Q: The target is a pentatricopeptide repeat protein from Poales, possibly a single domain of it, and the binder is a nanobody.

Target sequence: MLRFGTQLHARISKNGLYASNTFVCNSFISLYANCGLTDESEQVFHEMPKRDVISWNSVIQGLGQNGCSRKALEIAETALDSNVCNENTFIAILTSCSHAGLVVEGLNYFNLMSQKYGIEPKLDHYICAIDMLGRAGRLQQAYDLLRRMPFAADSVAWSTLLNACLIHKNITEGRSAAREL

Starting nanobody: QVQLQESGGGLVQAGGSLRLSCAASGRTDSIRVVGWFRKAPGKEREFVAAIDLSDGGTYYADSVKGRFAFSRDNAKNTVYLQMNSLKPEDTAVYYCVALADNEDSTYNLPFLFYWGQGTQVTVSS

Co-folded model of the target and the binder:
């Protein structure tokens, strides 16, 4: 219950647990974001005395999932400039780009993971990139990426590509290729 | 160009089994992946399973894993989906889909996507 969560937040803040416990603050960042309360989520993030990579990832992901992808990427750039990032930071970045249709930007971040930040893309990063391309109707690029990634595709990778193909079936040209369900 | 024909659907009691067939005709040597989707009334279309014909790898949605299994008959260009321990929630129209490599660059498309007309599976309680 959101009202219970905000009352609990106020009680914890008065008792000082909030100010010295990064885990508690990170939990409230996620709580507010999951309820669509992006201003409150950001307020916790900006007021907490000590942030870790989970704090940054939580606020980036929360903003991205609530349609505030531009602000999510602004915060992500601050995290990257401060070298406070890990593989989950890039998951949050790529999903934010995917939701906003920012394909060029998302592919740039995907390439920069290893080249600038020393973080090798894992299967989940490839799936995010495939999903981003698929949502944008760039099915050929999505298929090429799935085939070329250095991982065996799992059920999520194949379902992601095939769902995109079904949604955008009129792009896979050839009169025998497309049919409405 | 590829045509897909599903068969093997029908009515079955809960706990029973059915075997779906996806028979491919036309230029079948280009098919890389065969998959199944299902659509139940009032639900979104969902992924069921896929087989990568190049290495034989199989992939299943969590809801069917352990109950459904692929087999294939290369002489007939047919992929089978054995569906065991069927539940009422498996009731749906099942669609076979295929990804085929496009070696001819005439269409500037590295792959083509095909699907069939669907076969009804009904599981009674």
């Amino acid at each position: 219950m959101l009202r219970f969560g905000t009352q609990l937040h106020a009680r914890i803040s008065k008792n000082g647990l909030y100010a010295s416990n990064t885990f508690v603050c990170n939990s409230f960042i996620s709580l507010y974001a999951n309820c669509g309360l992006t201003d409150e989520s950001e307020q916790v993030f900006h007021e907490m005395p000590k942030r870790d990579v989970i704090s940054w990832n939580s606020v980036i992901q929360g903003l991205g999932q609530n349609g505030c992808s531009r602000k999510a990427l602004e915060i992500a750039e601050t995290a990257l400039d401060s070298n406070v990032c890990n593989e989950n930071t890039f998951i949050a970045i790529l999903t934010s780009c995917s939701h906003a249709g920012l394909v060029v930007e998302g592919l740039n971040y995907f390439n920069l993971m290893s080249q600038k930040y020393g973080i090798e893309p894992k299967l989940d990063h490839y799936i995010c990139a495939i999903d981003m391309l698929g949502r944008a109707g760039r099915l050929q690029q999505a298929y090429d990426l799935l085939r070329r990634m250095p991982f065996a595709a799992d059920s999520v990778a194949w379902s992601t590509l095939l769902n995109a193909c079904l949604i955008h079936k009129n792009i896979t040209e050839g009169r025998s290729a497309a049919r409405e369900l | 160009q590829v045509q897909l024909q599903e068969s093997g659907g029908g009515l079955v009691q809960a706990g029973g089994s059915l075997r779906l067939s996806c028979a491919a005709s036309g230029r079948t040597d280009s098919i890389r992946v065969v998959g199944w989707f299902r659509k139940a009334p009032g639900k979104e279309r969902e992924f069921v399973a896929a087989i990568d014909l190049s290495d034989g790898g199989t992939y299943y949605a969590d809801s069917v894993k352990g109950r459904f299994a692929f087999s294939r008959d290369n002489a007939k260009n047919t992929v089978y989906l054995q569906m065991n321990s069927l539940k009422p929630e498996d009731t749906a129209v099942y669609y076979c889909v295929a990804l085929a490599d496009n070696e001819d660059s005439t269409y500037n498309l590295p792959f083509l996507f095909y699907w069939g007309q669907g076969t009804q599976v009904t599981v009674s309680s």

Where is the site?

A: On a mostly helical surface that includes the target's Tyr143, Arg147, Trp158 and Leu162. All structures and outcomes here are computed predictions, plausible but unmeasured. Nanobody numbering is sequential. Mutated residues are always the binder's, and the partners they touch are the target's.

Q: Ser54 in CDR2 has no steady contact. Is arginine in its place expected to increase affinity?

A: No, a decrease is expected. The model finds no reliable pose, perhaps because the target's nearby Arg147 repels another positive charge.

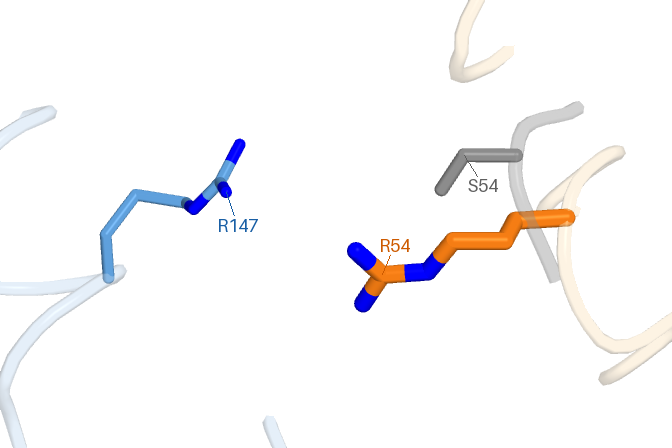
Arginine in place of Ser54 near Arg147, with the old side chain gray, the new one orange and target residues blue. Dashes in these pictures mark polar contacts in a single prediction; some don't hold up in repeat predictions, and the text doesn't count them.

Q: In CDR3, Leu99 touches Tyr143 and Leu162. Phe111 touches Leu139, Gln140, Tyr143, Cys165 and Thr172, with a backbone hydrogen bond to Gln140. With alanine in place of Leu99 and tyrosine in place of Phe111, does the binder hold on as well?

A: No, its predicted hold is far weaker, with no dependable pose. Lost hydrophobic packing is plausible, but neither mutation can be singled out.

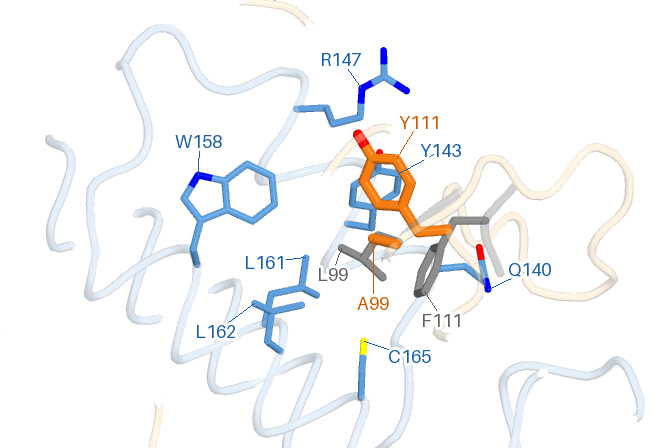
Alanine in place of Leu99 and tyrosine in place of Phe111, overlaid on the earlier pose near Tyr143 and Leu162.

Q: Tyr59 in CDR2 lies against Asp154, Ser155 and Trp158. What is the expected effect of isoleucine there?

A: Much diminished binding is expected. No convincing pose emerges, so this design may depend on the ring's broad contact.

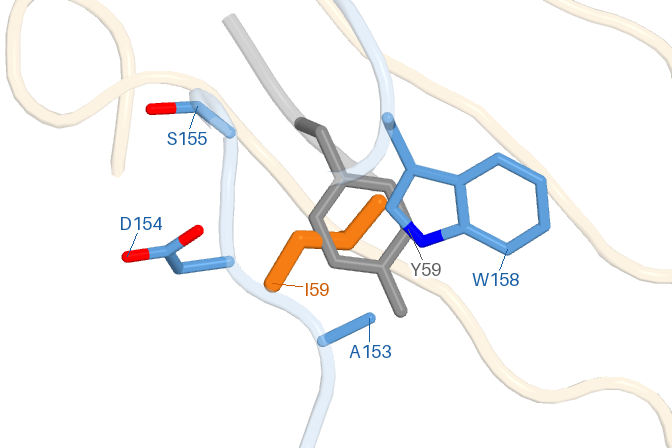
Isoleucine in place of Tyr59, by Asp154, Ser155 and Trp158.

Q: In CDR3, Pro110 touches Gln140, and Phe113 touches Cys165, Leu166 and Thr172. Should glutamate in place of Pro110 plus serine in place of Phe113 increase affinity?

A: Yes, an increase is expected, and this mutant becomes the running best. Glu110 only grazes Gly137 through Gln140, and Ser113 keeps just Cys165. The pose shifts: the binder's Leu99 and Asp101 leave Tyr143, its Val33 moves against that ring, and its Asp52 gains a hydrogen bond to Tyr143 and a salt bridge with Arg147. This reseating may explain the gain, which belongs to the pair.

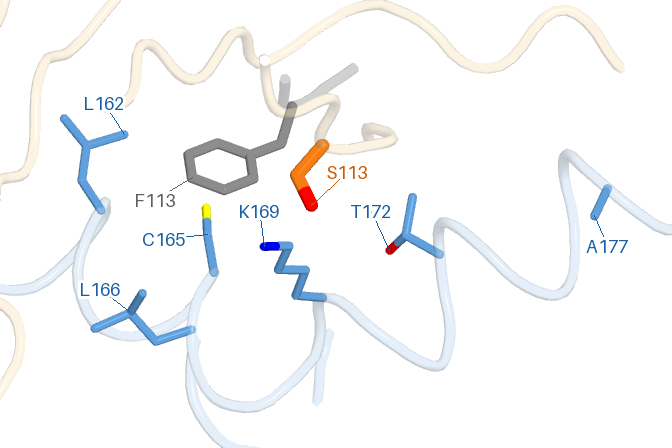
Serine in place of Phe113, near Cys165, Leu166 and Thr172.

Q: Leu112 makes no lasting contact. With glutamate in its place, does the binder hold on as well?

A: Yes, and even better by prediction, making this the running best. Glu112 merely brushes Leu139, while the binder's Val97 gains Leu162 and its Ser113 loses Cys165. A charge may suit this apparently exposed position better than a hydrocarbon.

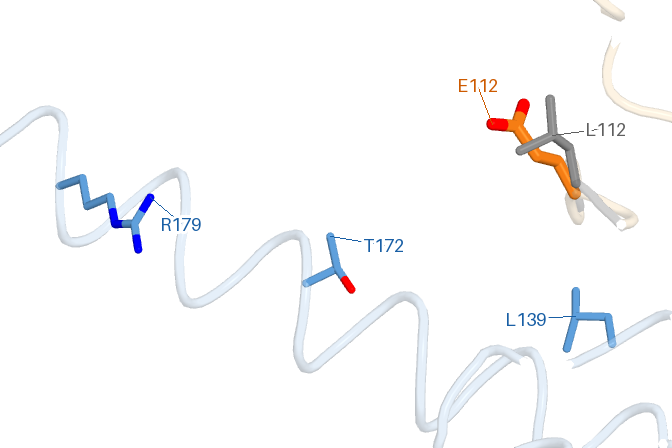
Glutamate in place of Leu112, near Leu139, Thr172 and Arg179.

Q: Phe111 now rests on Leu139, Gln140 and Tyr143. What should leucine in its place do?

A: It is expected to enhance binding, and is carried forward. Leucine keeps all three partners, while the binder's Tyr59 gains Asp154 and its Ala50 loosens from Trp158. A smaller hydrophobic side chain may fit more comfortably.

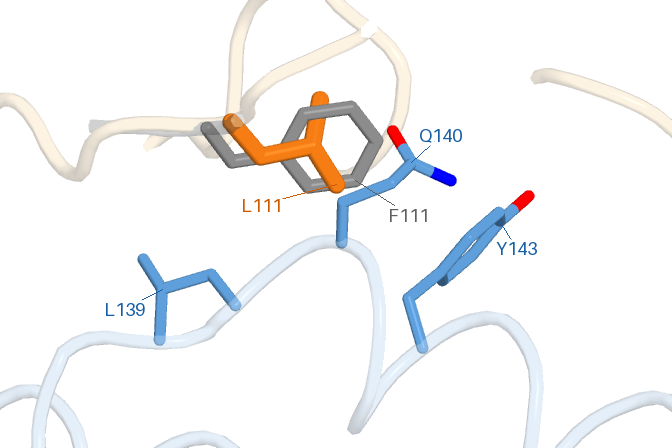
Leucine in place of Phe111, by Leu139, Gln140 and Tyr143.

Q: Ala50 in CDR2 skims Trp158 and Leu162. Is phenylalanine in its place expected to increase affinity?

A: No, a large decrease is expected. The ring does press on Trp158, but probably crowds a space suited to something small.

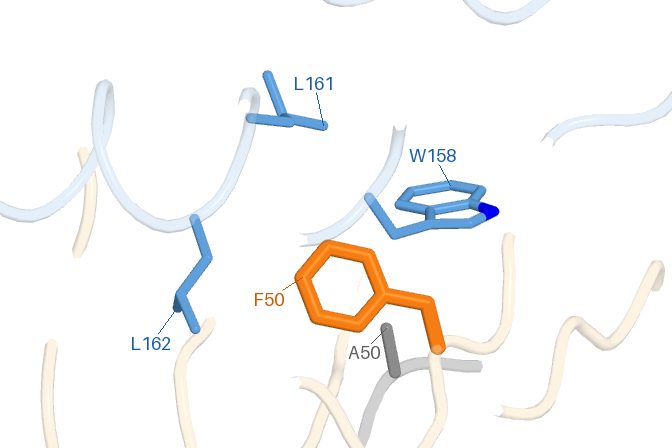
Phenylalanine in place of Ala50, near Trp158 and Leu162.

Q: Leu109 in CDR3 leans on Gln140. Does the mutant with glutamate there hold on as well?

A: Yes, about as well in the model. The contact disappears, suggesting it contributes little. The running best stays.

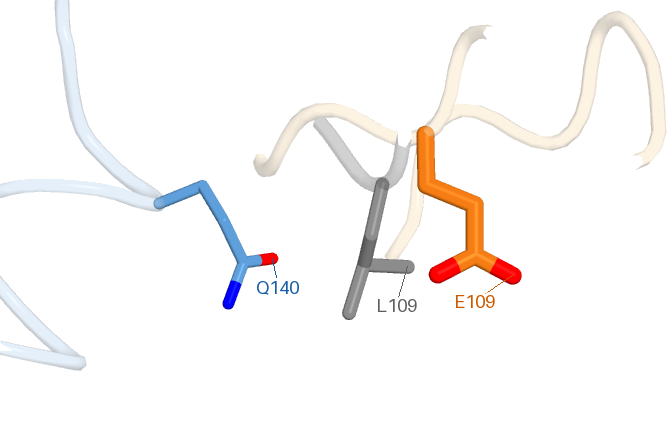
Glutamate in place of Leu109, near Gln140.

Q: Asp55 in CDR2 forms a salt bridge with Arg147. What is the expected effect of tyrosine there?

A: Essentially none is expected, so it is not kept. Tyrosine lies against Arg147, perhaps offsetting the lost bridge and the lost hydrogen bond from the binder's Ser54.

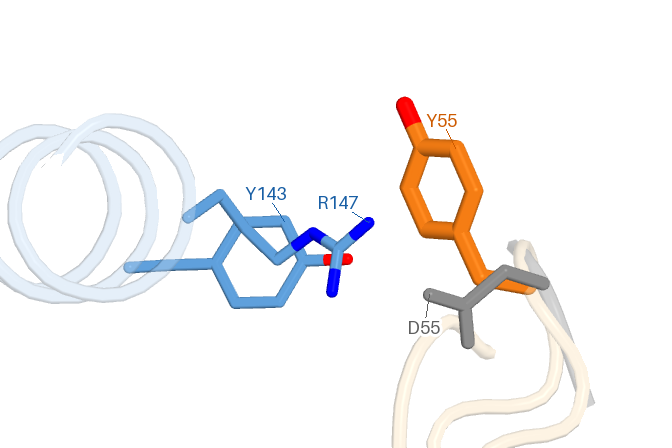
Tyrosine in place of Asp55, near Tyr143 and Arg147.

Q: Leu99 now sits against Leu161, Leu162 and Cys165. Should tyrosine in its place increase affinity?

A: No, a large decrease is expected. Tyrosine keeps Leu162 and Cys165 but loses Leu161. Its long, polar-tipped ring probably fits this hydrophobic patch poorly.

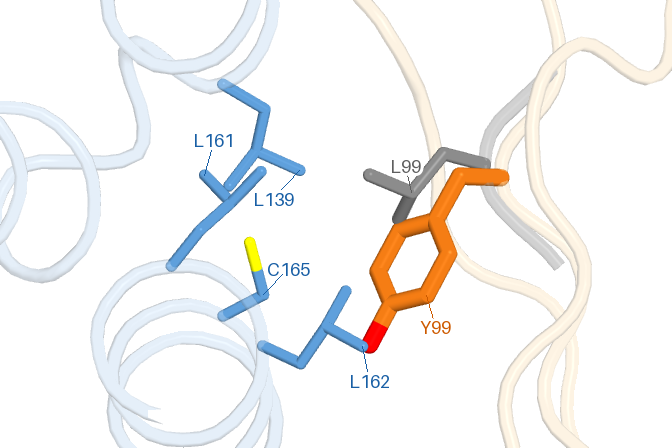
Tyrosine in place of Leu99, near Leu161, Leu162 and Cys165.

Q: Gly35 in CDR1 barely reaches Leu162, and Asp55 pairs with Arg147. With lysine in place of Gly35 and isoleucine in place of Asp55, does the binder hold on as well?

A: No, far less well by prediction, and without a reliable pose. Lysine may lack room and isoleucine cannot form the salt bridge, but their effects are inseparable.

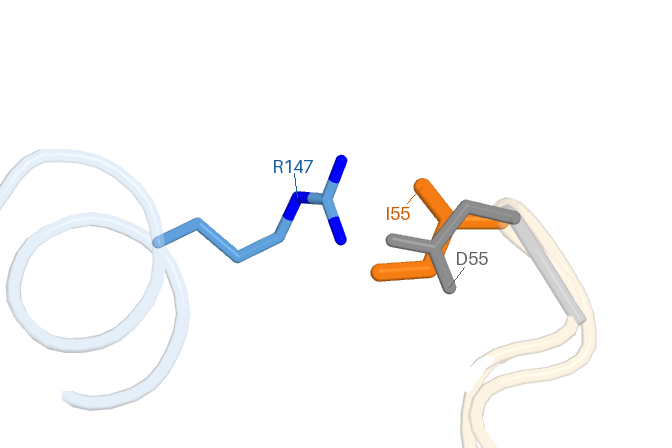
Isoleucine in place of Asp55, overlaid on the earlier pose by Arg147.

Q: What about glutamate in place of Leu99, which contacts Leu161, Leu162 and Cys165?

A: Binding is expected to fall sharply. No credible pose is found, probably because burying a charge against these hydrophobic residues is costly.

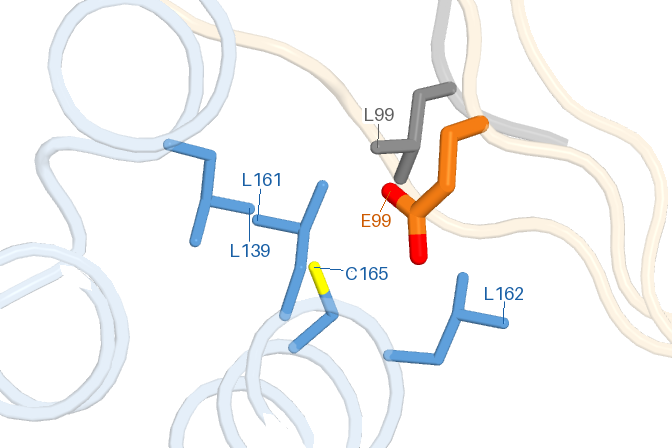
Glutamate in place of Leu99, near Leu161, Leu162 and Cys165.

Q: Leu109 touches Gln140, and Glu112 brushes Leu139. Should glutamate in place of Leu109 plus tyrosine in place of Glu112 increase affinity?

A: No, a decrease is expected. Both only graze those partners, and the binder's Arg45 approaches the like-charged Lys169 on the target. Since Glu109 alone was neutral, Tyr112 is the likelier cause.

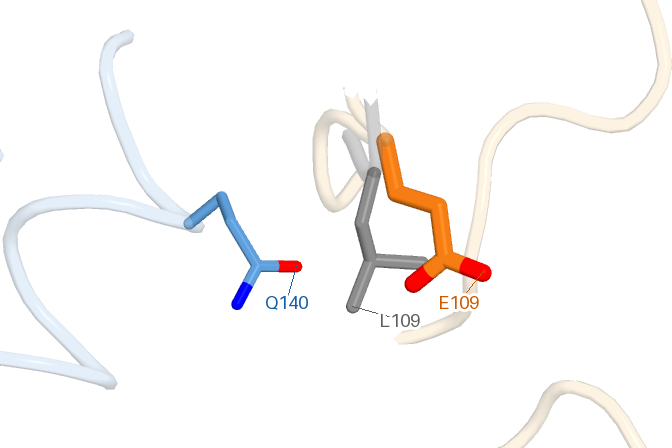
Glutamate in place of Leu109, beside Gln140.

Q: Tyr59 touches Asp154, Ser155 and Trp158 in the running best too. With isoleucine there now, does the binder hold on as well?

A: Yes, about as well in the model, though it is not kept. Isoleucine retains all three partners, and the binder's Ser113 gains a backbone hydrogen bond to Lys169. The starting design fared far worse with this mutation, so the revised interface may rely less on the ring.

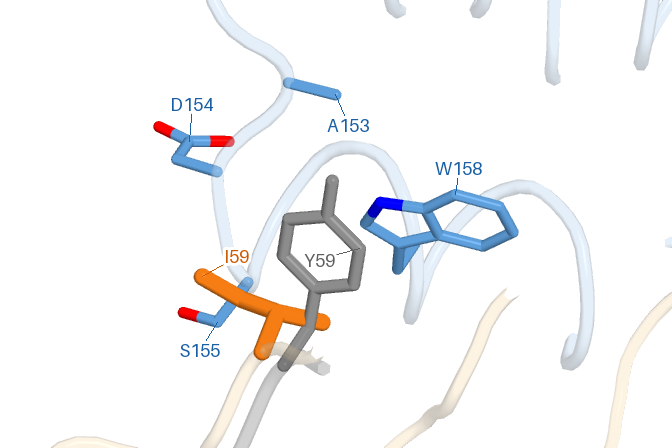
Isoleucine in place of Tyr59, among Asp154, Ser155 and Trp158.

Q: And the expected effect of aspartate in place of Tyr59, with those same neighbors?

A: Greatly diminished binding is expected. Aspartate touches Asp154 and Ser155 and hydrogen-bonds to Ser155's backbone, but loses Trp158. That loss, plus a negative charge beside Asp154, probably outweighs the new bond.

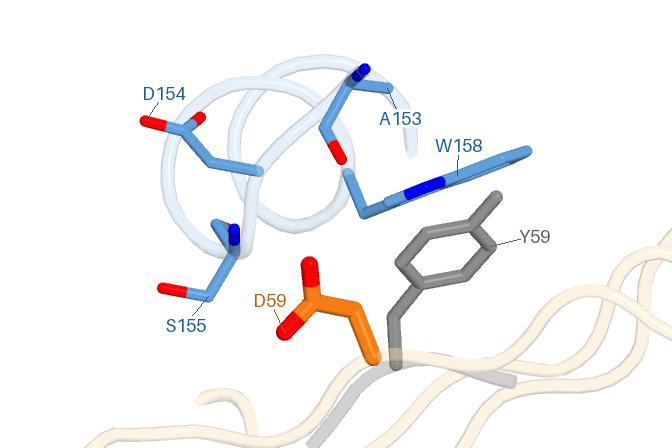
Aspartate in place of Tyr59, near Asp154, Ser155 and Trp158.

Q: Gly35 skims Leu162, and Tyr59 covers Asp154, Ser155 and Trp158. Should tyrosine in place of Gly35 plus serine in place of Tyr59 increase affinity?

A: No, a large decrease is expected, with no trustworthy pose. Crowding at 35, lost packing at 59, or both could be responsible.

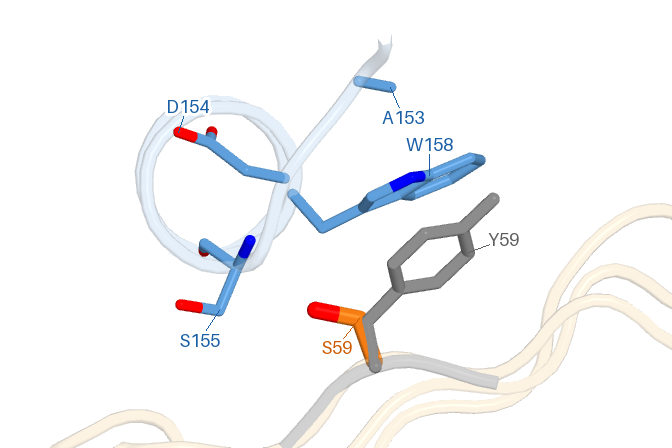
Serine in place of Tyr59, overlaid on the earlier pose near Asp154, Ser155 and Trp158.

Q: Asp52 in CDR2 hydrogen-bonds to Tyr143, pairs with Arg147 and touches Trp158. Does the mutant with glutamate there hold on as well?

A: Yes, about equally by prediction, leaving the running best unchanged. Glutamate preserves all three interactions and adds packing against Tyr143, so either acid seems to serve.

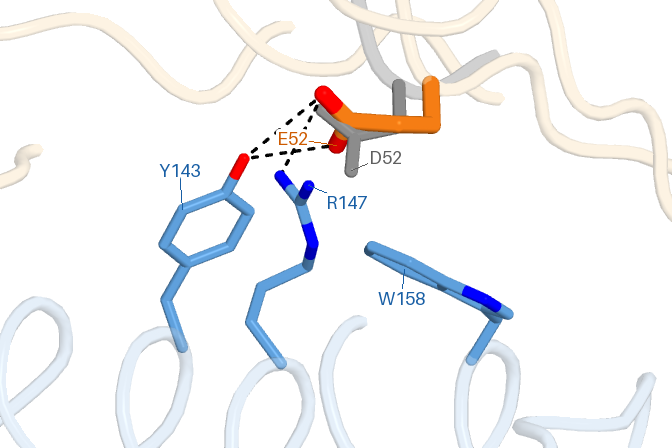
Glutamate in place of Asp52, by Tyr143, Arg147 and Trp158.

Q: What should asparagine do in place of Leu109, which rests on Gln140?

A: No real effect is expected, and it is not kept. Asparagine still touches Gln140, again suggesting a tolerant position.

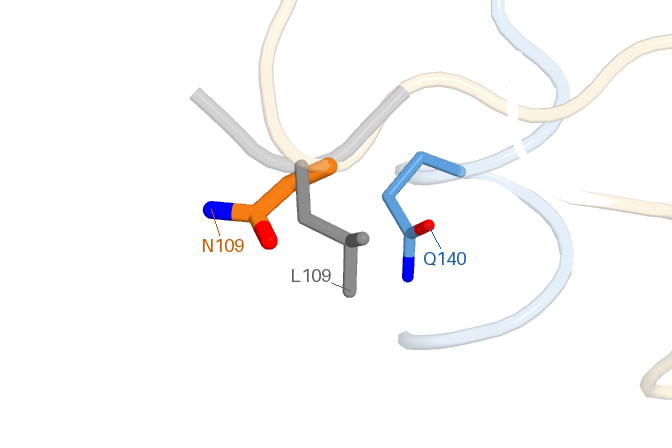
Asparagine in place of Leu109, beside Gln140.

Q: Which design is best overall?

A: The one with glutamate in place of Pro110 and Leu112, leucine in place of Phe111, and serine in place of Phe113. It is predicted to bind far better than the start, though its modelled interface is only moderately certain.

Final sequence: QVQLQESGGGLVQAGGSLRLSCAASGRTDSIRVVGWFRKAPGKEREFVAAIDLSDGGTYYADSVKGRFAFSRDNAKNTVYLQMNSLKPEDTAVYYCVALADNEDSTYNLELESYWGQGTQVTVSS

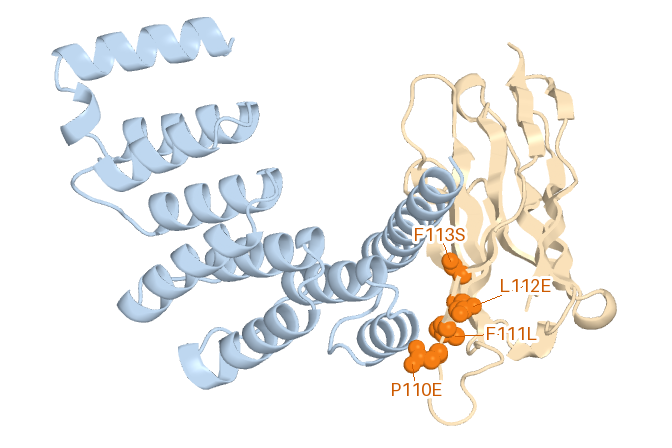
The final complex, with the target pale blue, the binder pale orange and mutated side chains as orange spheres.

Q: What does this target want from a binder?

A: The predictions favor leucine at binder position 99 against Leu161, Leu162 and Cys165, and at 111 against Leu139, Gln140 and Tyr143. They favor an acid at 52 facing Tyr143 and Arg147, supported by the binder's Ser54 and Asp55, and a sizable uncharged residue at 59 over Trp158. The binder's Val33, Phe37, Phe47 and Trp115 add packing, though none was varied. Glutamate suits 112, Glu110 and Ser113 help as a pair, and 109 is permissive.

The predictions disfavor arginine at 54, a bulky ring at 50, tyrosine or glutamate at 99, and aspartate at 59. Large residues at 35 look risky too, although they appear only alongside other mutations.